The binder, a nanobody, covered a surface of the Pseudomonadota UPF0102 protein EKK30_03215 made of hydrophobic strand residues, neighbouring helices and several arginines. All structures and binding changes described here were predicted by computation, and none was observed experimentally.

Target sequence: MNSNVNDDFRQRLERRRRHRSGLTAETIVAAVYMMTGHRILGRRFKTPVGEIDLIAIRKKRVAFIEVKRRQTTEDAEDAITLTMRRRVRRAADLWLARNPQYQAHDVGFDLVFVLPWRFPIIMRDAL

Starting binder sequence: EVQLVESGGGLVQAGGSLRLSCVASGIISDSNALAWYRQPPGNERDWVATIYDSLRLYADSVKGRFTVSRDNAKNTLYLQMNSLEPEDTATYYCWDQLRDIWGQGTLVTVSS

Predicted complex (target, then binder):
């Protein structure tokens, strides 16, 4: 009794610690956008029809940003789906309706992959 | 200051092929994302393809017809465009994510 029980308990604790102590992919991406001159307008905008992970602005362009955490570049290859595009675009329409000061701005739909130990891959206007 | 210069554009018949080149005046590497964009006449700039390390991503409209590649020894990004359609008519730009710089573009015209 009971190295197996102790091992399972330790593994659960380690998973929780990594969860608590790690930066979220969204926080990393927000920092990168801010360093490139963007201002963050919103985070985790959720609606019944879709959601947006980040919303940022630079000059007269509003970016609606989807953030995907992946372990490898191969995992990233199947990340862009029609369903994801539709959900982000639906949520962006609602956000713009609630924020009419931006309705005349250019809009972009960005996809960002966050990989371990690598700079985020920004695919501007990819969605 | 690094600059990007696109070339290889021109007039081509529908169904034909072209290969675009984007030469960087500085070093490019596998750890930097590079991309092709295009701007059809009178329209917004659209994403076409991204290359990063082993990752190759394509817009749905070009998937299966276009191939992005690079030659780091020549500091050059390529776009092989096959089975061209009139809707592919645009000015094509390359983009270096790390430096946030764009080339000046190369015009591709696809006639029916």
């Amino acid at each position: 009794m009971n190295s197996n029980v102790n091992d399972d308990f330790r593994q659960r604790l380690e998973r929780r610690r990594r969860h608590r102590s790690g930066l979220t992919a969204e926080t990393i991406v927000a920092a990168v956008y801010m360093m490139t001159g963007h201002r963050i307008l919103g985070r985790r905008f959720k609606t019944p029809v879709g959601e947006i992970d980040l919303i940022a602005i630079r000059k007269k362009r509003v970016a609606f940003i989807e953030v995907k955490r992946r372990q490898t570049t191969e995992d990233a290859e199947d990340a862009i789906t029609l369903t994801m595009r539709r959900r982000v675009r639906r949520a962006a329409d609602l956000w713009l309706a609630r924020n009419p000061q931006y309705q005349a701005h250019d809009v972009g739909f960005d996809l960002v992959f966050v990989l371990p130990w690598r700079f985020p891959i920004i695919m501007r206007d990819a969605l | 200051e690094v600059q990007l210069v696109e070339s290889g554009g021109g007039l081509v018949q529908a169904g034909g092929s072209l290969r675009l080149s984007c030469v960087a005046s500085g070093i490019i590497s596998d750890s930097n994302a590079l991309a092709w964009y295009r701007q059809p006449p009178g329209n917004e700039r659209d994403w076409v393809a991204t290359i990063y390390d082993s990752l190759r991503l394509y817009a749905d409209s070009v998937k299966g017809r276009f191939t992005v590649s690079r030659d780091n020894a020549k500091n050059t990004l390529y776009l092989q465009m096959n089975s061209l359609e009139p809707e592919d008519t645009a000015t094509y730009y390359c983009w270096d994510q790390l430096r946030d710089i764009w080339g000046q573009g190369t015009l591709v015209t696809v006639s029916s």

Residues are numbered sequentially along each chain, not by an antibody scheme, and every swap was on the binder. Initially, CDR2 lay across target Thr73, Phe113, Arg118, Ile121 and Met123, while CDR3 reached target Arg58, Ile122 and Arg124. In the framework, Tyr37 hydrogen-bonded to the backbone of target Arg124, and Trp47 rested on target Ile80 and Ala126. This design was the first running best.

The first variant combined Ser54Asn, Trp95Tyr and Gln97Tyr. Ser54 had hydrogen-bonded to target Thr73, Trp95 had lain against target Arg124, and Gln97 had bonded to the target backbone at Pro120 and Ile122. Predicted binding was sharply down against the running best. No reliable binding arrangement emerged, possibly because tyrosine cannot reproduce the backbone bonds of a glutamine amide.

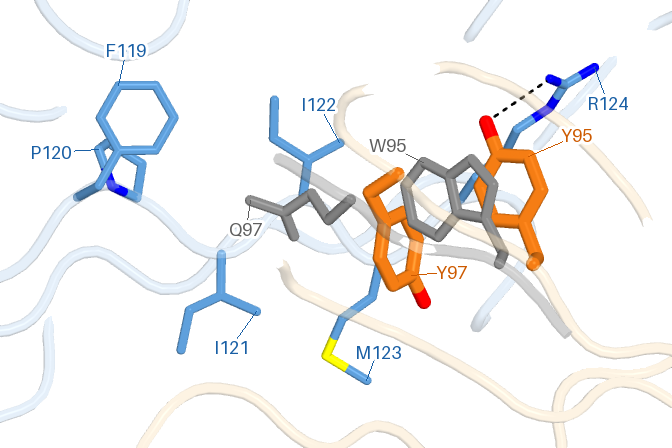
Gln97Tyr and Trp95Tyr near target Pro120, Ile122 and Arg124, with old side chains gray, new ones orange and target residues blue. Here and below, any dashes link polar atoms that lie close in one sampled model; the description keeps to bonds found in a majority of the models.

Tyr52Phe, Leu57Asn and Asp100Tyr came next. Tyr52 had touched target Thr73, Arg118 and Ile121, Leu57 had touched target Glu77, Phe113 and Met123, and Asp100 had formed salt bridges with target Arg58 and Arg124. Affinity was estimated to be far lower than the running best's. The binder could not be placed confidently, perhaps reflecting lost charge pairing and a polar asparagine facing hydrophobic residues.

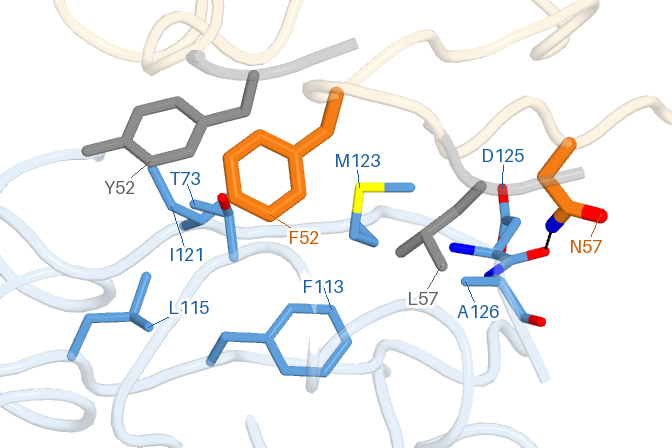
Tyr52Phe and Leu57Asn near target Thr73, Phe113, Ile121 and Met123.

Asp53Glu, Trp95Lys and Asp100Gly altered the salt bridge to target Arg118, the ring on target Arg124 and the bridges to target Arg58 and Arg124, respectively. Carrying them, the binder was predicted to be greatly impaired relative to the running best. Its placement was uncertain; adding lysine and removing an acid beside arginines plausibly caused repulsion.

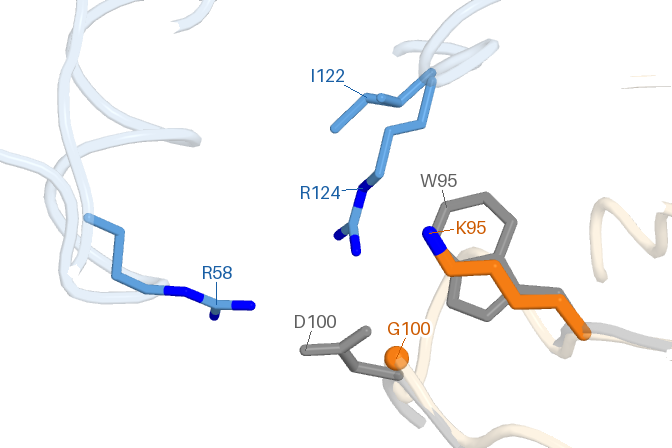
Asp100Gly and Trp95Lys, laid onto the earlier pose, near target Arg58, Ile122 and Arg124.

Tyr52Asp with Asp100Gly replaced the ring on target Thr73, Arg118 and Ile121 and the acid between target Arg58 and Arg124. Against the running best, the pair likely lost on predicted binding. Asp52 kept only target Ile121, and Gly100 made no lasting contact. Binder Trp102 reached target Arg124, apparently without compensating for the missing salt bridges.

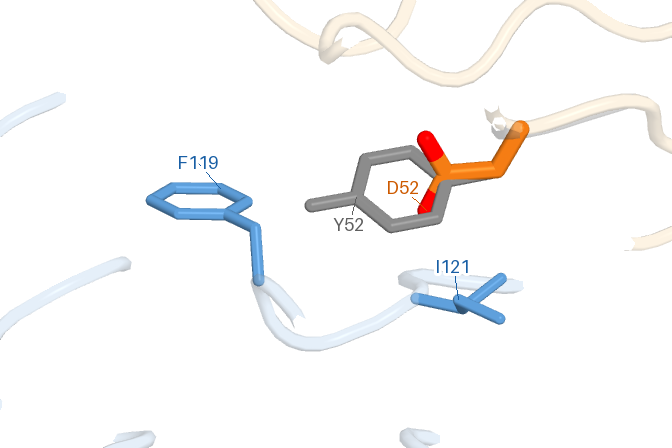
Tyr52Asp near target Phe119 and Ile121, with the old binder laid onto the new pose.

Thr50Arg, Tyr52Ile and Leu55Gly removed the same ring, a threonine on target Met123 and a leucine on target Thr73, Ala76 and Glu77. This variant was modelled as a much worse binder than the running best. No dependable complex resulted; arginine may have crowded the interface while glycine gave up helix packing.

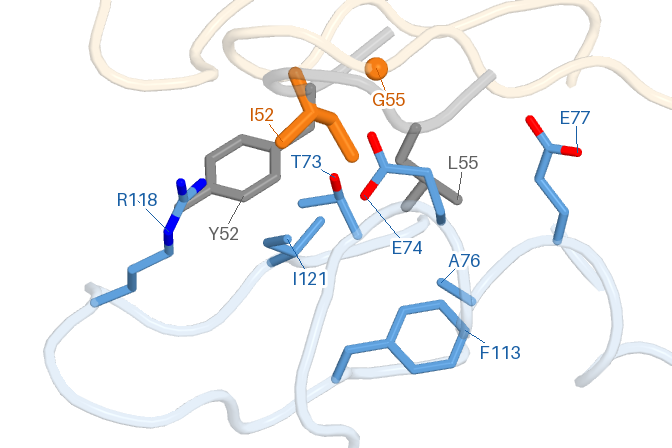
Tyr52Ile and Leu55Gly near target Thr73, Ala76, Glu77 and Ile121.

Tyr52Pro and Asp100Gly again removed that ring and the bridging acid, while Leu57Phe enlarged the residue on target Glu77, Phe113 and Met123. Computed binding was about flat against the running best. Phe57 added target Ala76, Pro52 kept only target Ile121, Gly100 had no stable partner, and binder Ser54 lost its hydrogen bond. The new ring may have offset these losses.

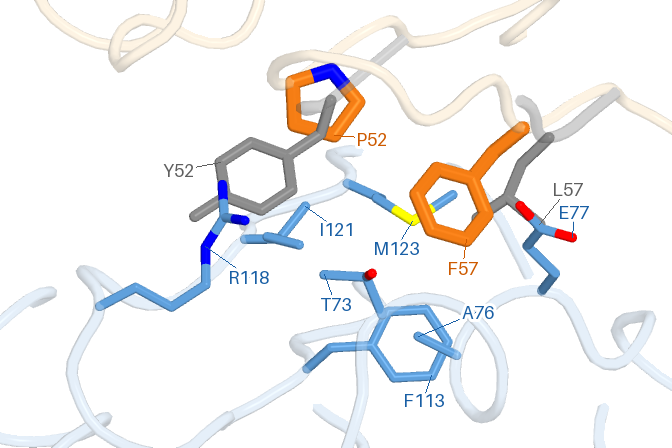
Leu57Phe and Tyr52Pro near target Ala76, Phe113, Ile121 and Met123.

Thr50Arg and Asp100Glu lengthened the residue on target Met123 and the acid pairing with target Arg58 and Arg124. Estimated affinity fell far below the running best's. As with the earlier Arg50 variant, no convincing placement was found, suggesting limited room there, although that swap was not isolated.

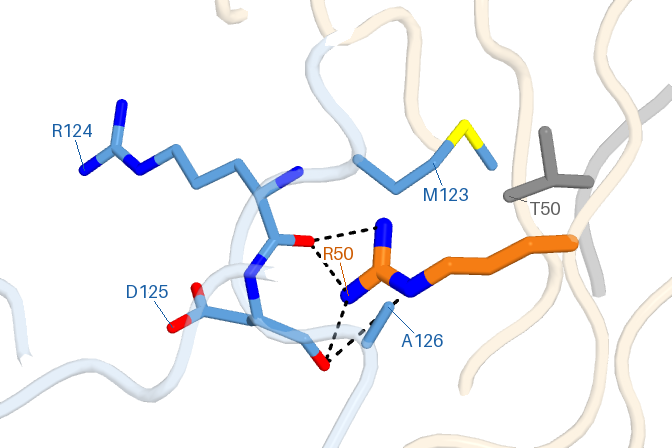
Thr50Arg near target Met123, Arg124, Asp125 and Ala126.

Tyr52Asp was then paired with Leu57Phe, changing residues that had covered target Ile121 and Phe113, among others. With both, the binder was improved in predicted binding and became the running best. Phe57 touched target Ala76, Phe113, Ile121 and Met123, and Asp52 retained target Ile121. Binder Asp60 gained a salt bridge to target Arg85, though Ser54 lost its bond to target Thr73. Since Tyr52Asp had also appeared in a losing variant, fuller hydrophobic coverage by Phe57 was a plausible contributor.

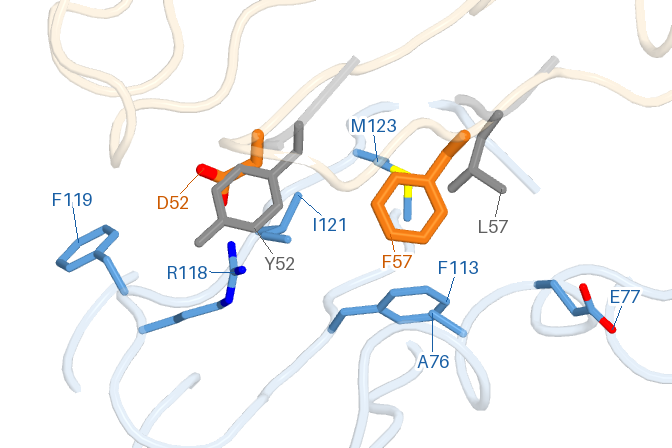
Leu57Phe and Tyr52Asp near target Ala76, Phe113, Arg118 and Ile121.

On this background, Leu55Ile, Phe57Leu and Asp100Gln changed a contact with target Thr73, the newly added ring and the acid bridging target Arg58 and Arg124. In the model, they lost on binding to the running best. Ile55 added target Arg118 and Ile121, and Asp52 paired with target Arg118, but Leu57 gave up target Ala76 and Ile121, and Gln100 touched only target Thr36. Losing the ring and several salt bridges probably outweighed the gains.

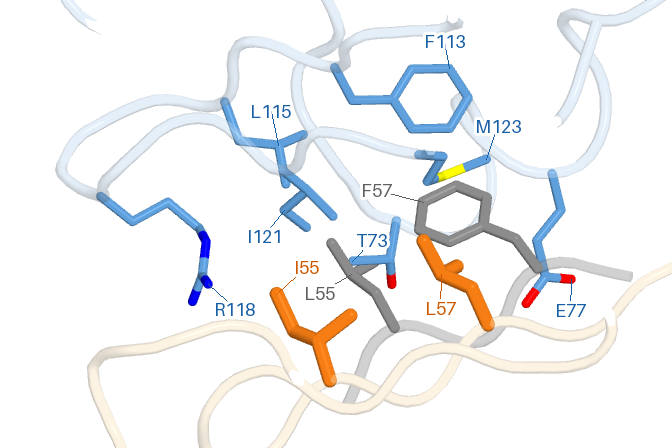
Phe57Leu and Leu55Ile near target Thr73, Phe113, Ile121 and Met123.

Ile28Glu and Asn32Val changed CDR1 residues lacking persistent contacts, while Asp100Gln again neutralized the bridging acid. The variant was predicted to be a better binder than the running best and replaced it. Val32 met target Phe119, Gln100 lay against target Thr36 and Arg58, and Glu28 stayed unengaged. Binder Asp52 paired with target Arg118, and Trp102 reached target Arg124. These additions may together have made the Asp100 salt bridges dispensable.

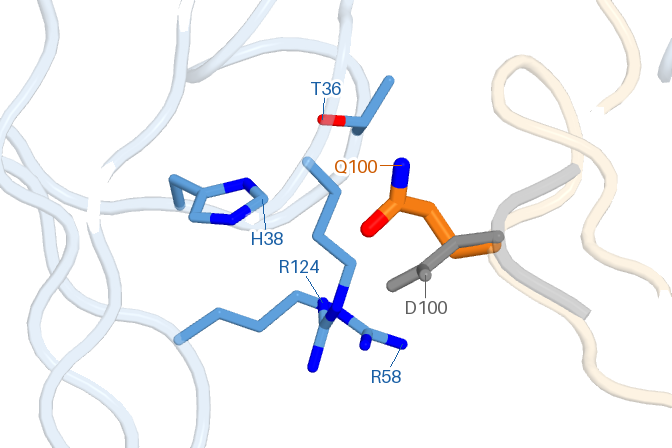
Asp100Gln near target Thr36, His38, Arg58 and Arg124, with the old binder laid onto the new pose.

Val32Arg and Gln97Ile replaced the valine on target Phe119 and the amide bonded to the backbone of target Pro120 and Ile122. Modelled binding was down against the running best. Arg32 found no steady partner, Ile97 touched target Ile122 without hydrogen bonds, and binder Trp47 left target Ile80. Each swap seemed to mismatch its site, putting charge beside a hydrophobic residue or hydrocarbon beside polar backbone.

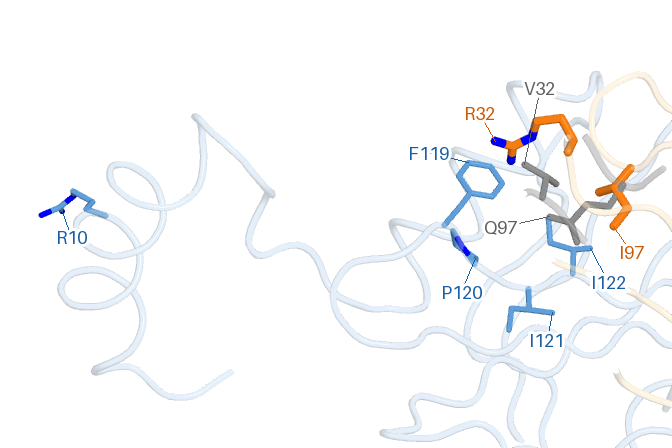
Gln97Ile and Val32Arg near target Phe119, Pro120 and Ile122.

Glu28Ile, Asp53Ser and Phe57Leu changed an unengaged residue, an acid paired with target Arg118 and the ring on the hydrophobic patch. Affinity was estimated to be lower than the running best's. Ile28 and Ser53 made no lasting contact, and Leu57 again lost target Ala76 and Ile121. A new hydrogen bond from Ser54 to target Arg118 apparently could not replace the salt bridge and ring.

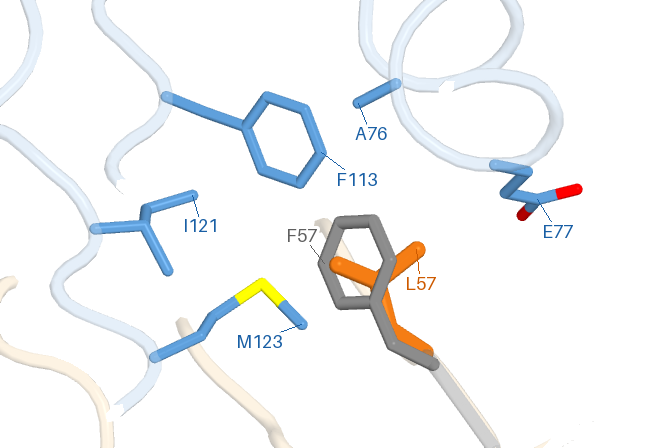
Phe57Leu near target Ala76, Glu77, Phe113, Ile121 and Met123.

Glu28Leu, Trp95Leu and Leu98Arg replaced that unengaged residue, the ring on target Arg124 and a leucine grazing target Thr36 and Phe119. Carrying these, the binder was expected to be severely impaired relative to the running best. No trustworthy pose remained, perhaps because an arginine's flat charged group favors an aromatic neighbour, or because added positive charge suited this surface poorly.

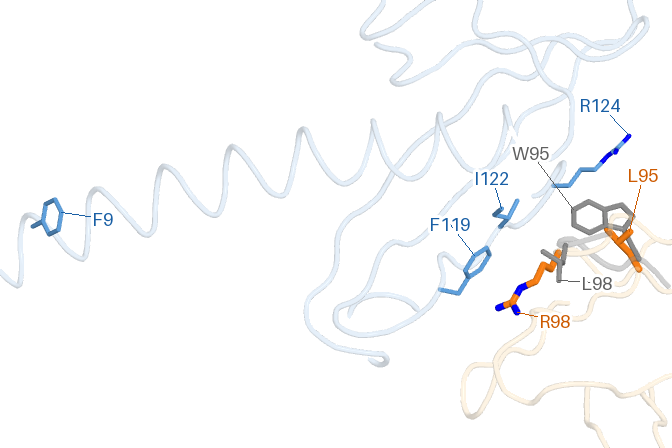
Leu98Arg and Trp95Leu near target Phe9, Phe119, Ile122 and Arg124.

Asp53Pro, Ser54Pro and Trp95Tyr changed the acid paired with target Arg118, a serine brushing that arginine and the ring on target Arg124. They likely won on predicted binding, giving a new running best. The Pro53 backbone hydrogen-bonded to target Arg118, Pro54 rested on target Thr73, and Tyr95 kept target Arg124. Gln97 traded its backbone partner, target Pro120, for target Arg124, and Gln100 bonded to the backbone of target Thr36. The prolines may have stiffened CDR2 in a suitable shape, though no swap could be credited alone.

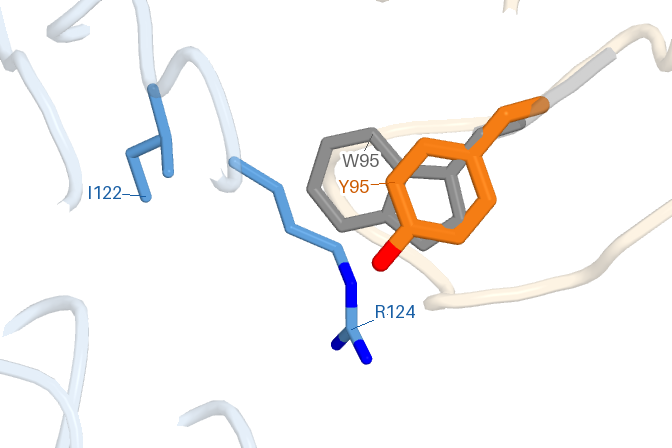
Trp95Tyr near target Ile122 and Arg124.

Thr50Val, Pro54Asp and Leu55Met altered residues resting on target Met123, on target Thr73, and on target Thr73 and Ile121, respectively. The variant was computed to be a far worse binder than the running best. Val50 and Met55 kept those contacts, and Asp54 paired with target Arg118 while Pro53 lost its bond to it. The contacts hardly explained so large a drop; a looser loop was one possibility.

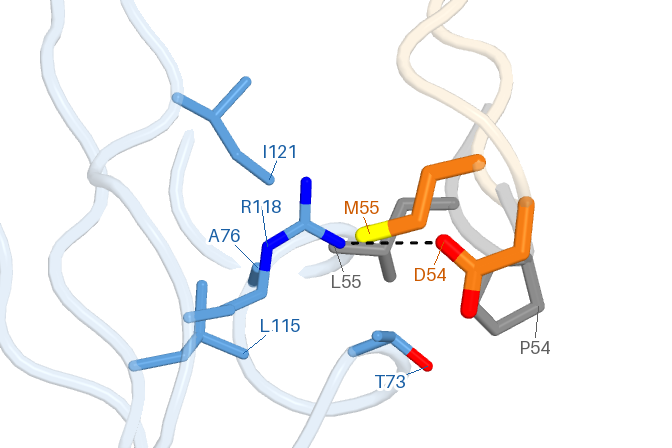
Leu55Met and Pro54Asp near target Thr73, Arg118 and Ile121.

Ala33Ile and Phe57Tyr enlarged a residue skimming target Ile121 and hydroxylated the ring on target Ala76, Phe113, Ile121 and Met123. Predicted binding was down against the running best. Tyr57 kept those partners and Ile33 remained marginal, but Asp52 and Leu55 left target Ile121, and Gln97 lost its bond to target Arg124. Either the bulk or the hydroxyl may have shifted the fit.

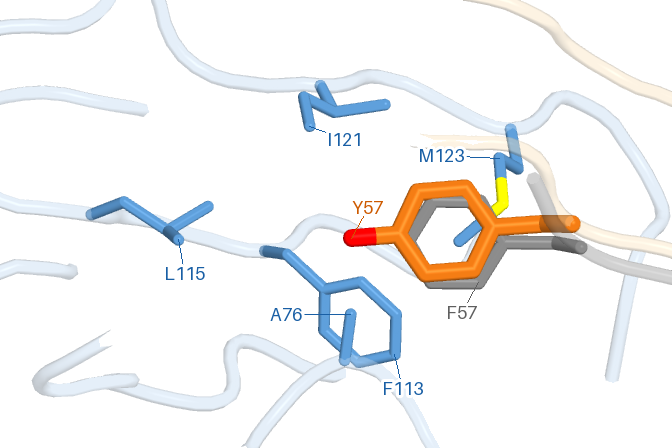
Phe57Tyr near target Ala76, Phe113, Leu115, Ile121 and Met123.

The best design overall carried Ile28Glu, Asn32Val, Tyr52Asp, Asp53Pro, Ser54Pro, Leu57Phe, Trp95Tyr and Asp100Gln. It had a confidently modelled interface and was predicted to bind far better than the starting design.

Its sequence: EVQLVESGGGLVQAGGSLRLSCVASGIESDSVALAWYRQPPGNERDWVATIDPPLRFYADSVKGRFTVSRDNAKNTLYLQMNSLEPEDTATYYCYDQLRQIWGQGTLVTVSS

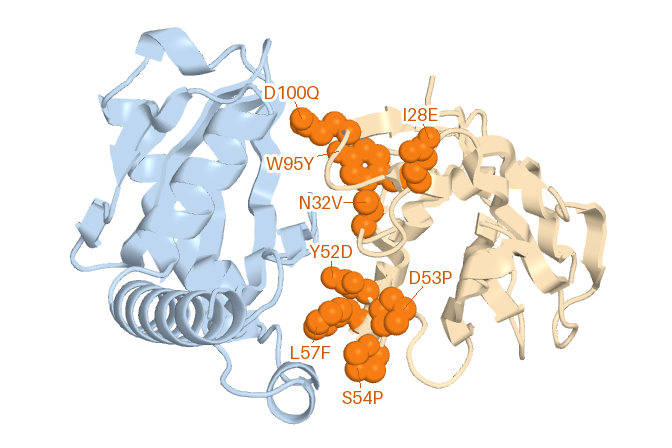
The whole final complex, with the target pale blue, the binder pale orange and side chains differing from the start as orange spheres.

Although swaps always came in groups, the predictions favored a hydrophobic centre on the binder: Phe57 over target Ala76, Phe113, Ile121 and Met123, supported by Trp47, Leu55 and a small Thr50, with Val32 and Leu98 near target Phe119. They favored an acid at binder position 52 for target Arg118, followed by two prolines, and aromatic rings at binder positions 37, 95 and 102 around target Arg124. Glutamines at binder positions 97 and 100 supplied hydrogen bonds to the target backbone. They disfavored binders with added positive charge at 32, 50, 95 or 98, without the amide at 97 or the ring at 95, or with leucine or a more polar residue in place of Phe57.